Sequence variants of a minibinder against a metallopeptidase domain

The target is a metallopeptidase domain-containing protein from the TACK group.

Target sequence: METLIMEESFIEKLERCNGYGEIFDLVKKAVKKALGLHRVGLLLYLENLPPHIGAYHQLGSNGIVLNKLLINLMNKSLISKTDFNSLIFSLLLHEYLHSLGFISEEEVRRLVYEISLKTFGEDHPAVKMALRPPALNLPAPLPRELLNHEIEIVRDFEKIEHPYIA

Starting binder sequence: DPTLRKAQRDFQRYIDRFLADADDLLRNGGDPEEARRMRSSAARFARLASGPHKFFWFPEPND

All structures and outcomes here are computed rather than measured, with each mutation judged by its predicted interface.

Trial 1. What does E34Y/R37D/L48E do to the starting design? On the binder's second helix, E34 forms a salt bridge with target R144, R37 grazes target L147, and L48 rests on target Y56. Result: The combination is predicted to be very harmful. The binder can no longer be placed with confidence. Losing a salt bridge while putting a charge against an aromatic ring could explain this, though the three effects cannot be separated.

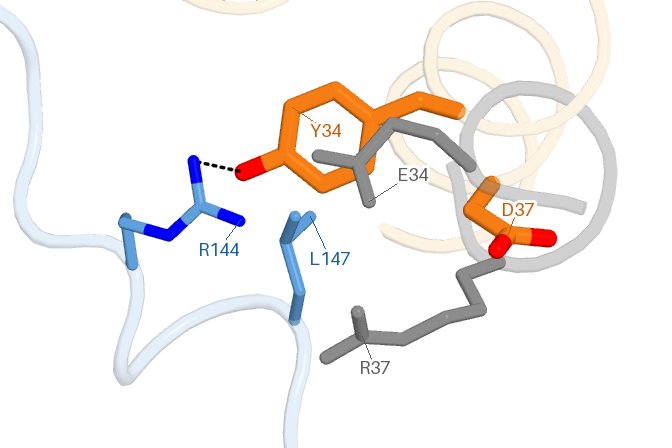
Binder mutations E34Y and R37D near target R144 and L147, with old side chains in gray, new ones in orange and target residues in blue. Only one of the repeated predictions is pictured each time, with dashes for its possible hydrogen bonds; some don't hold up in repeat predictions, and the text doesn't count them.

Trial 2. How does E34M/K54N/F58E fare? Binder E34 pairs with target R144. K54, on the binder's strand, hydrogen bonds to the backbone of target H57 and I103 and lies against L59 and H98. In the following loop, binder F58 sits among target residues including H52, L70, L87 and L136. Result: These mutations are predicted to be very harmful, and the binder shifts. M34 meets target L147, but N54 makes only glancing contacts and E58 finds no stable partner. A loosened strand and a carboxylate facing a nonpolar pocket are both plausible causes.

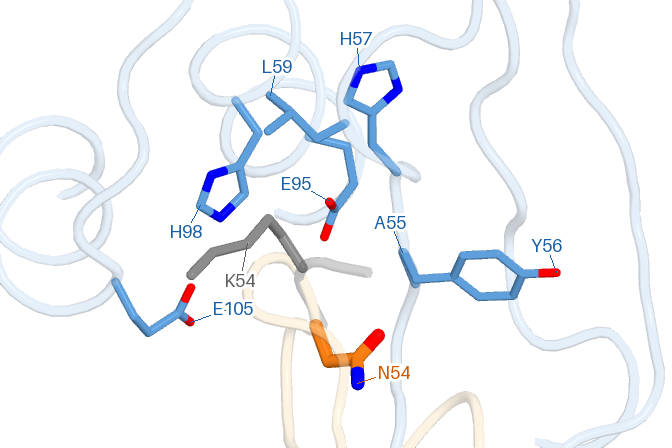
Binder K54N with target H57, L59, H98 and nearby residues.

Trial 3. What follows from two charge reversals, R37E/R44E? Binder R37 skims target L147, while binder R44 forms a salt bridge with target E47, hydrogen bonds to Y56 and touches H149. Result: The pair is predicted to be harmless, and the starting design remains the running best. E44 keeps contact with target H149 but sits near the like charge of E47. The salt bridge may matter little, or new contacts elsewhere, such as a backbone bond from binder P59 to target L136, may compensate.

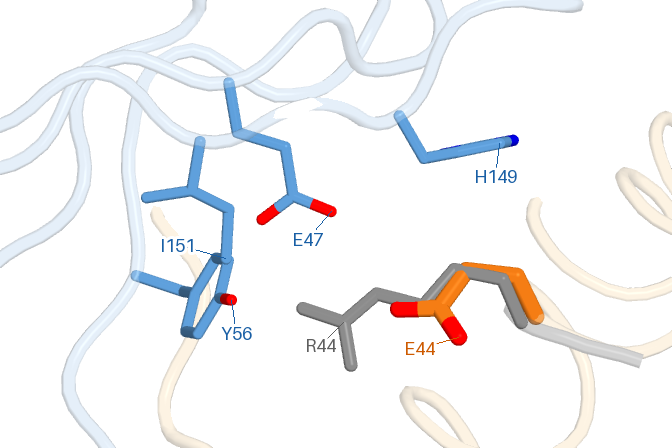
Binder R44E with target E47, Y56, H149 and I151.

Trial 4. What about F45H/K54L? F45, on the binder's second helix, lies against target P50, L146 and H149, and binder K54 ties the strand to target H57, L59, H98 and I103. Result: The prediction is a strongly harmful change. H45 touches target L49 and P50, and L54 retains only target H98. The backbone bond from binder P52 to target L59 also goes. The helix probably loses nonpolar packing as the strand loses its anchor, with the share of each unknown.

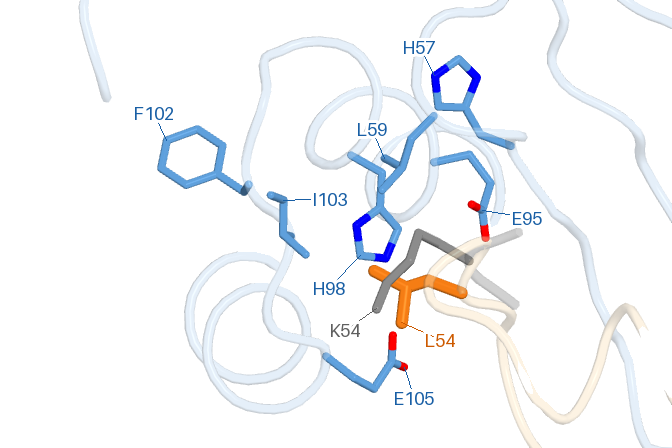
Binder K54L with target H57, L59, H98, I103 and their neighbors.

Trial 5. How does the binder respond to D10V/F56H? D10, on its first helix, only brushes target H52. F56, on its strand, pairs with the backbone of target G54 and A55 and fits against L91, H94 and P133. Result: This pair is predicted to be helpful and becomes the running best. V10 settles against target P50 and H52, while H56 keeps the backbone pairing and hydrogen bonds to target H94. Replacing a poorly engaged carboxylate with a nonpolar contact may supply the gain, but so may the new hydrogen bond.

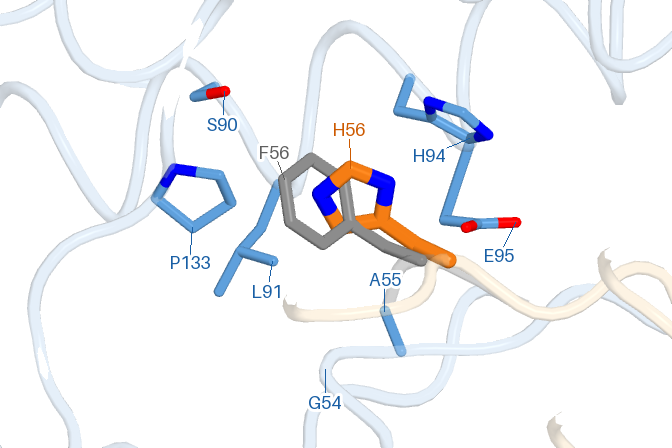
Binder F56H with target G54, A55, L91, H94 and P133.

Trial 6. What happens with S41L alone? S41, on the binder's second helix, hydrogen bonds to target H149 and the backbone of L146. Result: Leucine is predicted to be harmful. It still touches target H149, but the hydrogen bonds are gone, as are those from binder R44 to the backbone of target N48 and L146. The larger side chain may fit poorly where the helix runs so close to the target.

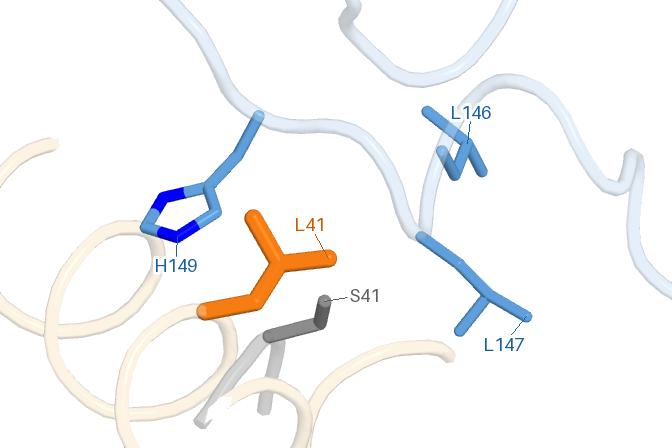
Binder S41L with target L146, L147 and H149.

Trial 7. Where does Y14Q/M38H/F58E lead? Binder Y14 spans target P50, P51, L142 and L146, binder M38 touches target L147, and binder F58 occupies the pocket lined by target L70, L87 and L91. Result: Together they are predicted to be very harmful. H38 still reaches target L147, but Q14 keeps only target P50, and E58 only target P133, losing the backbone bond to H52. Polar groups seem ill suited to these greasy surfaces. F58E has now appeared in two large setbacks, although never alone.

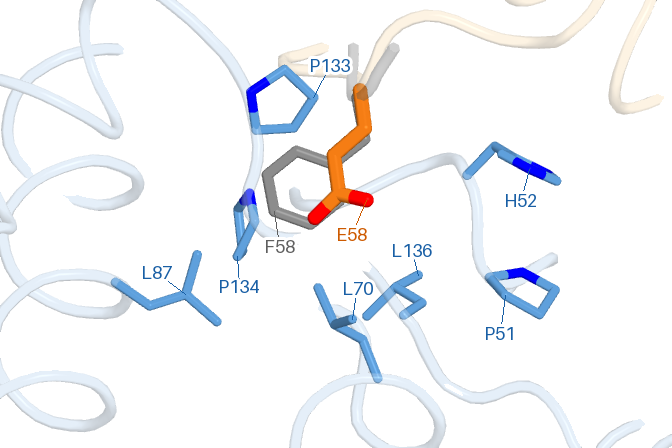
Binder F58E with target H52, L70, L87, P133 and surrounding residues.

Trial 8. What is the effect of E34K? Binder E34 has its salt bridge to target R144. Result: The reversal is predicted to be harmful. K34 merely grazes target L147, and farther away binder H56 loses its hydrogen bond to target H94. Lysine cannot pair with arginine as glutamate does, so this single mutation suggests that the salt bridge matters and that its loss contributed in trials 1 and 2.

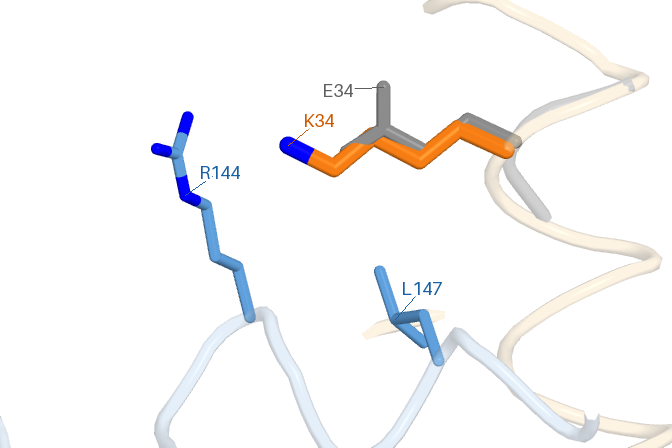
Binder E34K with target R144 and L147.

Trial 9. How does D21A/S41T/H56F compare with the running best? Binder D21 hardly reaches target L142, binder S41 hydrogen bonds to target L146 and H149, and binder H56 to target H94. Result: The set is predicted to be helpful and is carried forward along with V10. T41 keeps a hydrogen bond to target H149 and leans on L146, plausibly through its added methyl group. F56 contacts target S90, L91, H94 and P133, while A21 stays peripheral. No one mutation can take the credit, but the histidine's hydrogen bond appears dispensable.

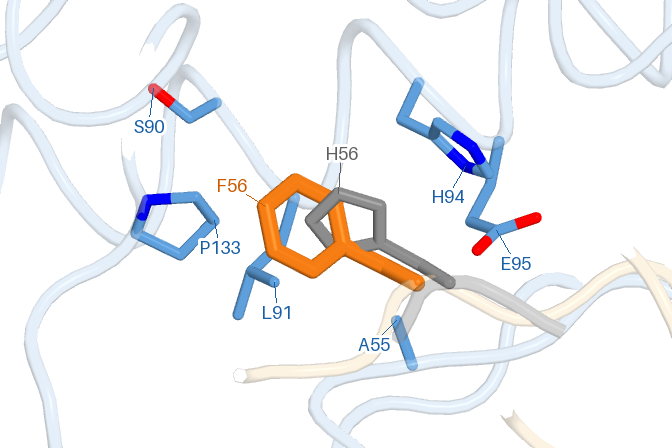
Binder H56F with target A55, S90, L91, H94, E95 and P133.

Trial 10. What does F18I do? F18, on the binder's first helix, covers target L142, L146 and L147. Result: A harmful effect is predicted. I18 keeps two of the leucines but misses target L146, and binder T41 loses its contacts with target L146 and H149. A broad ring probably bridges this patch better than a shorter, branched side chain, even though both are hydrophobic.

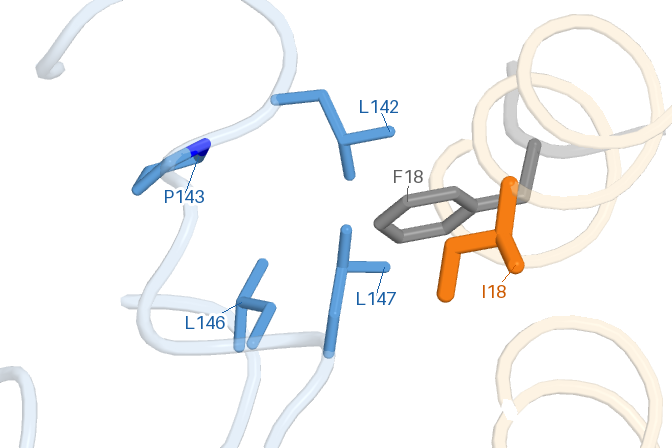
Binder F18I with target L142, P143, L146 and L147.

Trial 11. What if two rings become valines, in F45V/F56V? Binder F45 rests on target P50 and L146, and binder F56 on target S90, L91, H94 and P133. Result: The double mutation is predicted to be harmful. V45 scarcely reaches target P50. V56 preserves the backbone pairing and touches target L91, H94 and E95, but no longer S90 or P133. Valine likely leaves space unfilled at one or both sites.

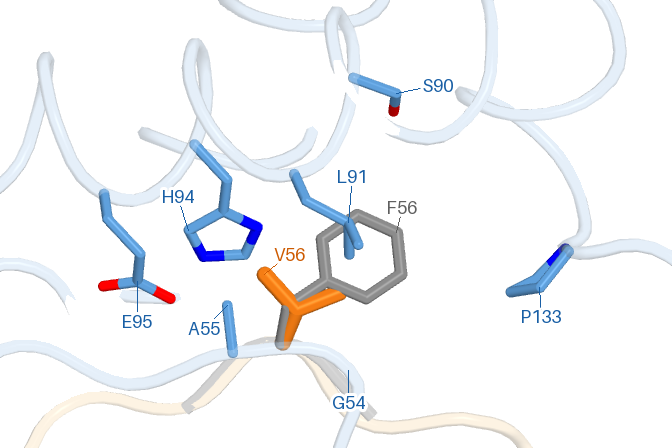
Binder F56V with target G54, A55, L91, H94, E95 and P133.

Trial 12. And what of W57V, next along the strand? In the running best, binder W57 lies against target R109 and hydrogen bonds to it through the backbone. Result: Valine is predicted to be helpful, giving a new running best. V57 itself only skims target H52 and I53, so its own contacts do not explain the gain. Elsewhere, binder F58 gains target L91 while losing P133, binder P59 reaches target P134, and binder R17 bonds to the backbone of target A140. Valine's preference for strands may help its neighbors settle.

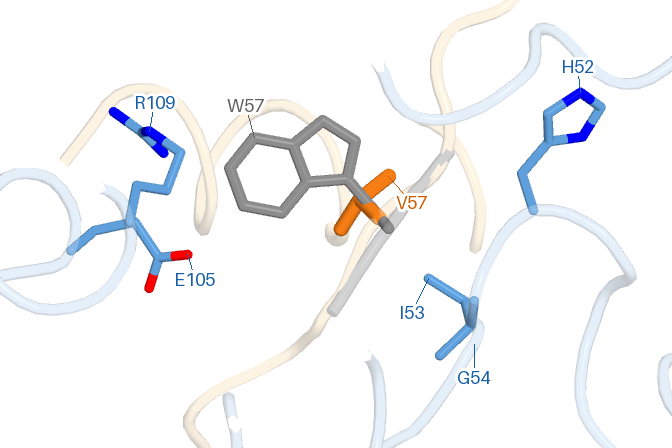
Binder W57V with target H52, I53, G54, E105 and R109.

Trial 13. What comes of R17L/T41V/P52G? Binder R17 bonds to the backbone of target A140 and touches L142, binder T41 engages target L146 and H149, and binder P52 touches target Q58 and pairs with the backbone of L59. Result: All three together are predicted to be harmless, and the running best stands. L17 keeps target L142, V41 moves to target L147, and G52 has no lasting contact. New hydrogen bonds, from binder S40 to target H149 and binder R44 to target Y56, may offset those lost.

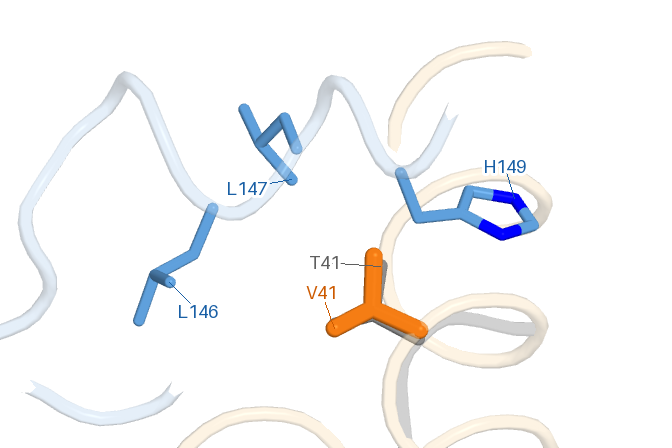
Binder T41V, one of this trial's three mutations, with target L146, L147 and H149.

Trial 14. How does A7V fare? A7, on the binder's first helix, is just within reach of target I53. Result: The mutation is predicted to be neutral and is not kept. V7 now presses on target I53, and binder V57 on target H52 and I53. Added contact may bring little here because binder F11 and F55 already cover that isoleucine.

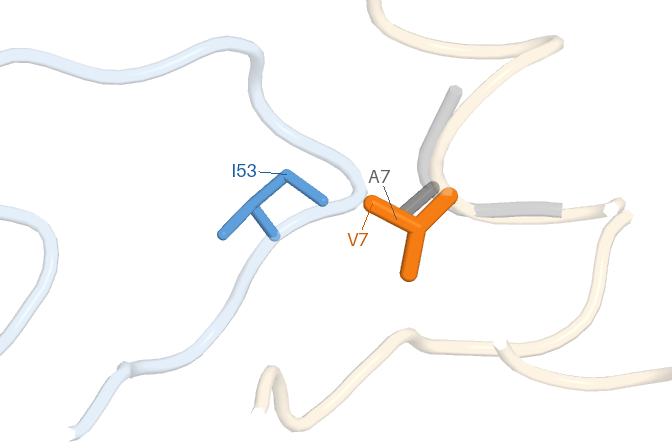
Binder A7V with target I53.

Trial 15. What happens when R44Q removes a charge? Binder R44 forms a salt bridge with target E47, bonds to the backbone of N48 and L146, and lies against H149. Result: Glutamine is predicted to be harmless, leaving the running best as it is. A hydrogen bond to target E47 replaces the whole network. Taken with trial 3, this suggests that the arginine contributes less than its contacts imply, perhaps because water competes for the same polar groups.

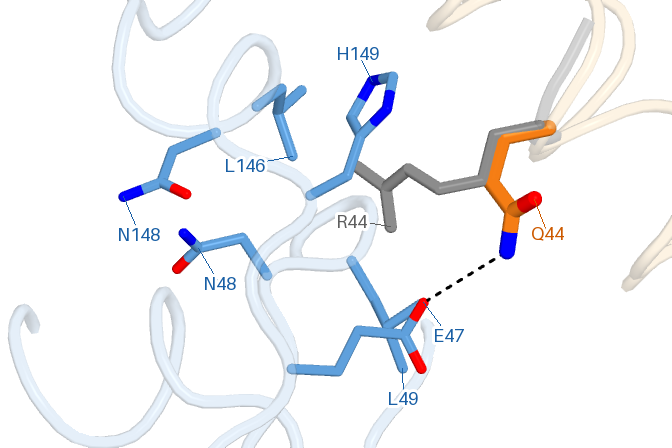
Binder R44Q with target E47, N48, L146, H149 and adjacent residues.

Trial 16. What does T41V do on its own? Binder T41 touches target L146 and hydrogen bonds to H149. Result: The swap is predicted to be neutral, so threonine stays. V41 rests on target L147, and binder S40 again takes over the bond to target H149. Since valine matches threonine in size but lacks its hydroxyl, leucine's penalty in trial 6 more likely reflects bulk or shape than the missing hydroxyl alone.

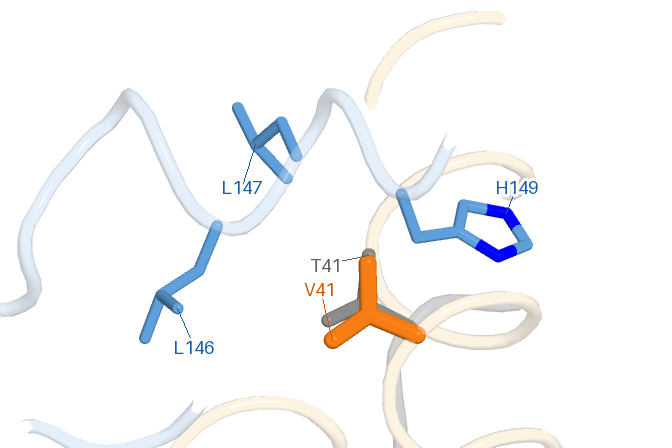
Binder T41V alone, with target L146, L147 and H149.

Trial 17. How does the binder's loop take F58V? F58 pairs with the backbone of target H52 and nestles among G54, L70, L87, L91, P134 and L136. Result: The smaller residue is predicted to be harmless, though it is not adopted. V58 contacts only target H52, with the backbone bond intact. Glutamate lost that bond in both of its trials, so keeping it and avoiding a negative charge may matter more than filling the pocket.

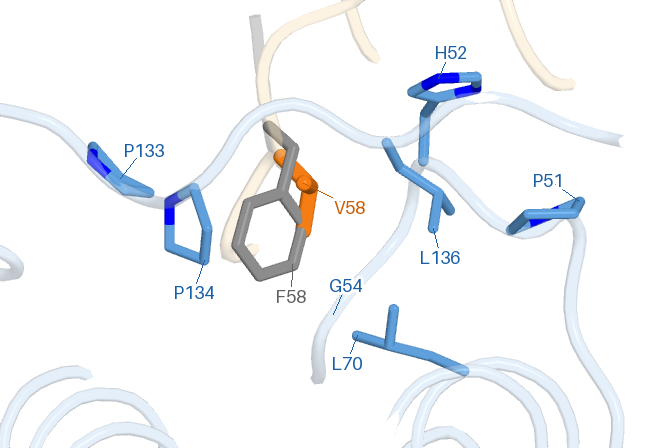
Binder F58V with target H52, G54, L70, P134 and L136.

Trial 18. What is the effect of R13N/P61R? Binder R13 brushes target L138, and binder P61, near the chain's end, rests on target L136. Result: The pair is predicted to be neutral and is not retained. N13 remains marginal, while R61 forms a backbone bond with target L136 and touches N137. Binder Y14 loses target P51. Both mutated positions seem to lie at the rim, where one contact can replace another.

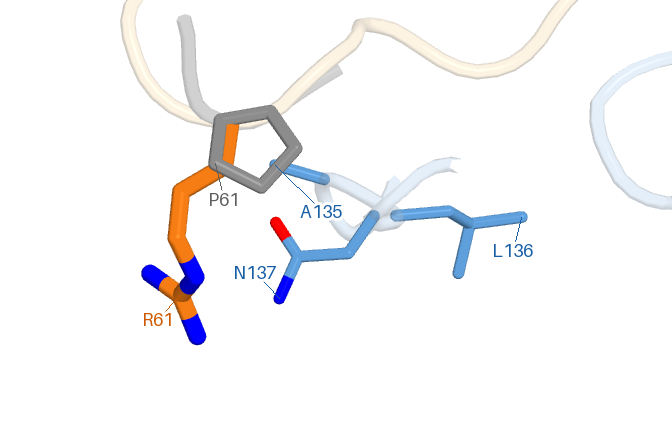
Binder P61R with target A135, L136 and N137.

The best design overall is the one from trial 12. It differs from the start by D10V/D21A/S41T/W57V and is predicted to be far better, with a confidently modelled interface.

Final binder sequence: DPTLRKAQRVFQRYIDRFLAAADDLLRNGGDPEEARRMRSTAARFARLASGPHKFFVFPEPND

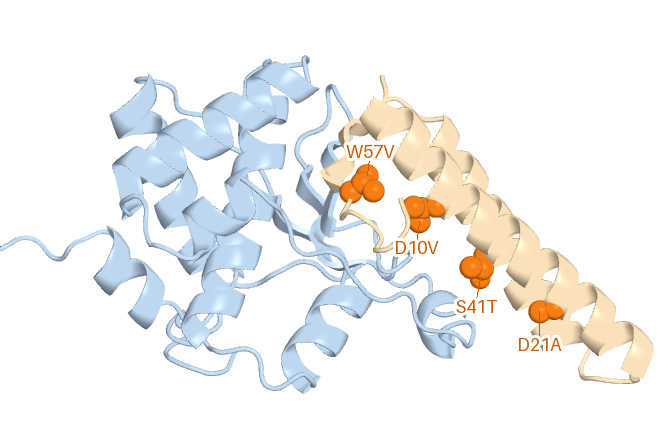
The whole final complex, with the target in pale blue, the binder in pale orange and side chains that differ from the start as orange spheres.

What, then, does this target want from a binder? The predictions favor broad nonpolar cover of target P50, I53, L142, L146 and L147, supplied by binder V10, F11, Y14, F18, M38 and F45. The case for an aromatic ring is clearest at binder position 18, since 14 and 45 change only alongside other positions. They also favor glutamate at binder position 34, opposite target R144, and a compact residue such as threonine or valine at binder position 41.

Along the binder's strand and the loop after it, the predictions favor intact backbone pairing with target H52, G54, A55 and H57. The preferred binder residues are lysine at 54, a ring at 56, valine over tryptophan at 57, and a nonpolar side chain at 58. Binder positions 7, 13, 17, 44, 52 and 61 tolerate the substitutions tried.

The binder changes predicted to be worth avoiding are lysine at 34, leucine at 41 and isoleucine at 18. With less certainty, because the evidence comes from combined mutations, the same goes for replacing K54, making 14 or 45 more polar, shrinking 45 and 56 together, and placing an acid at 48 or 58.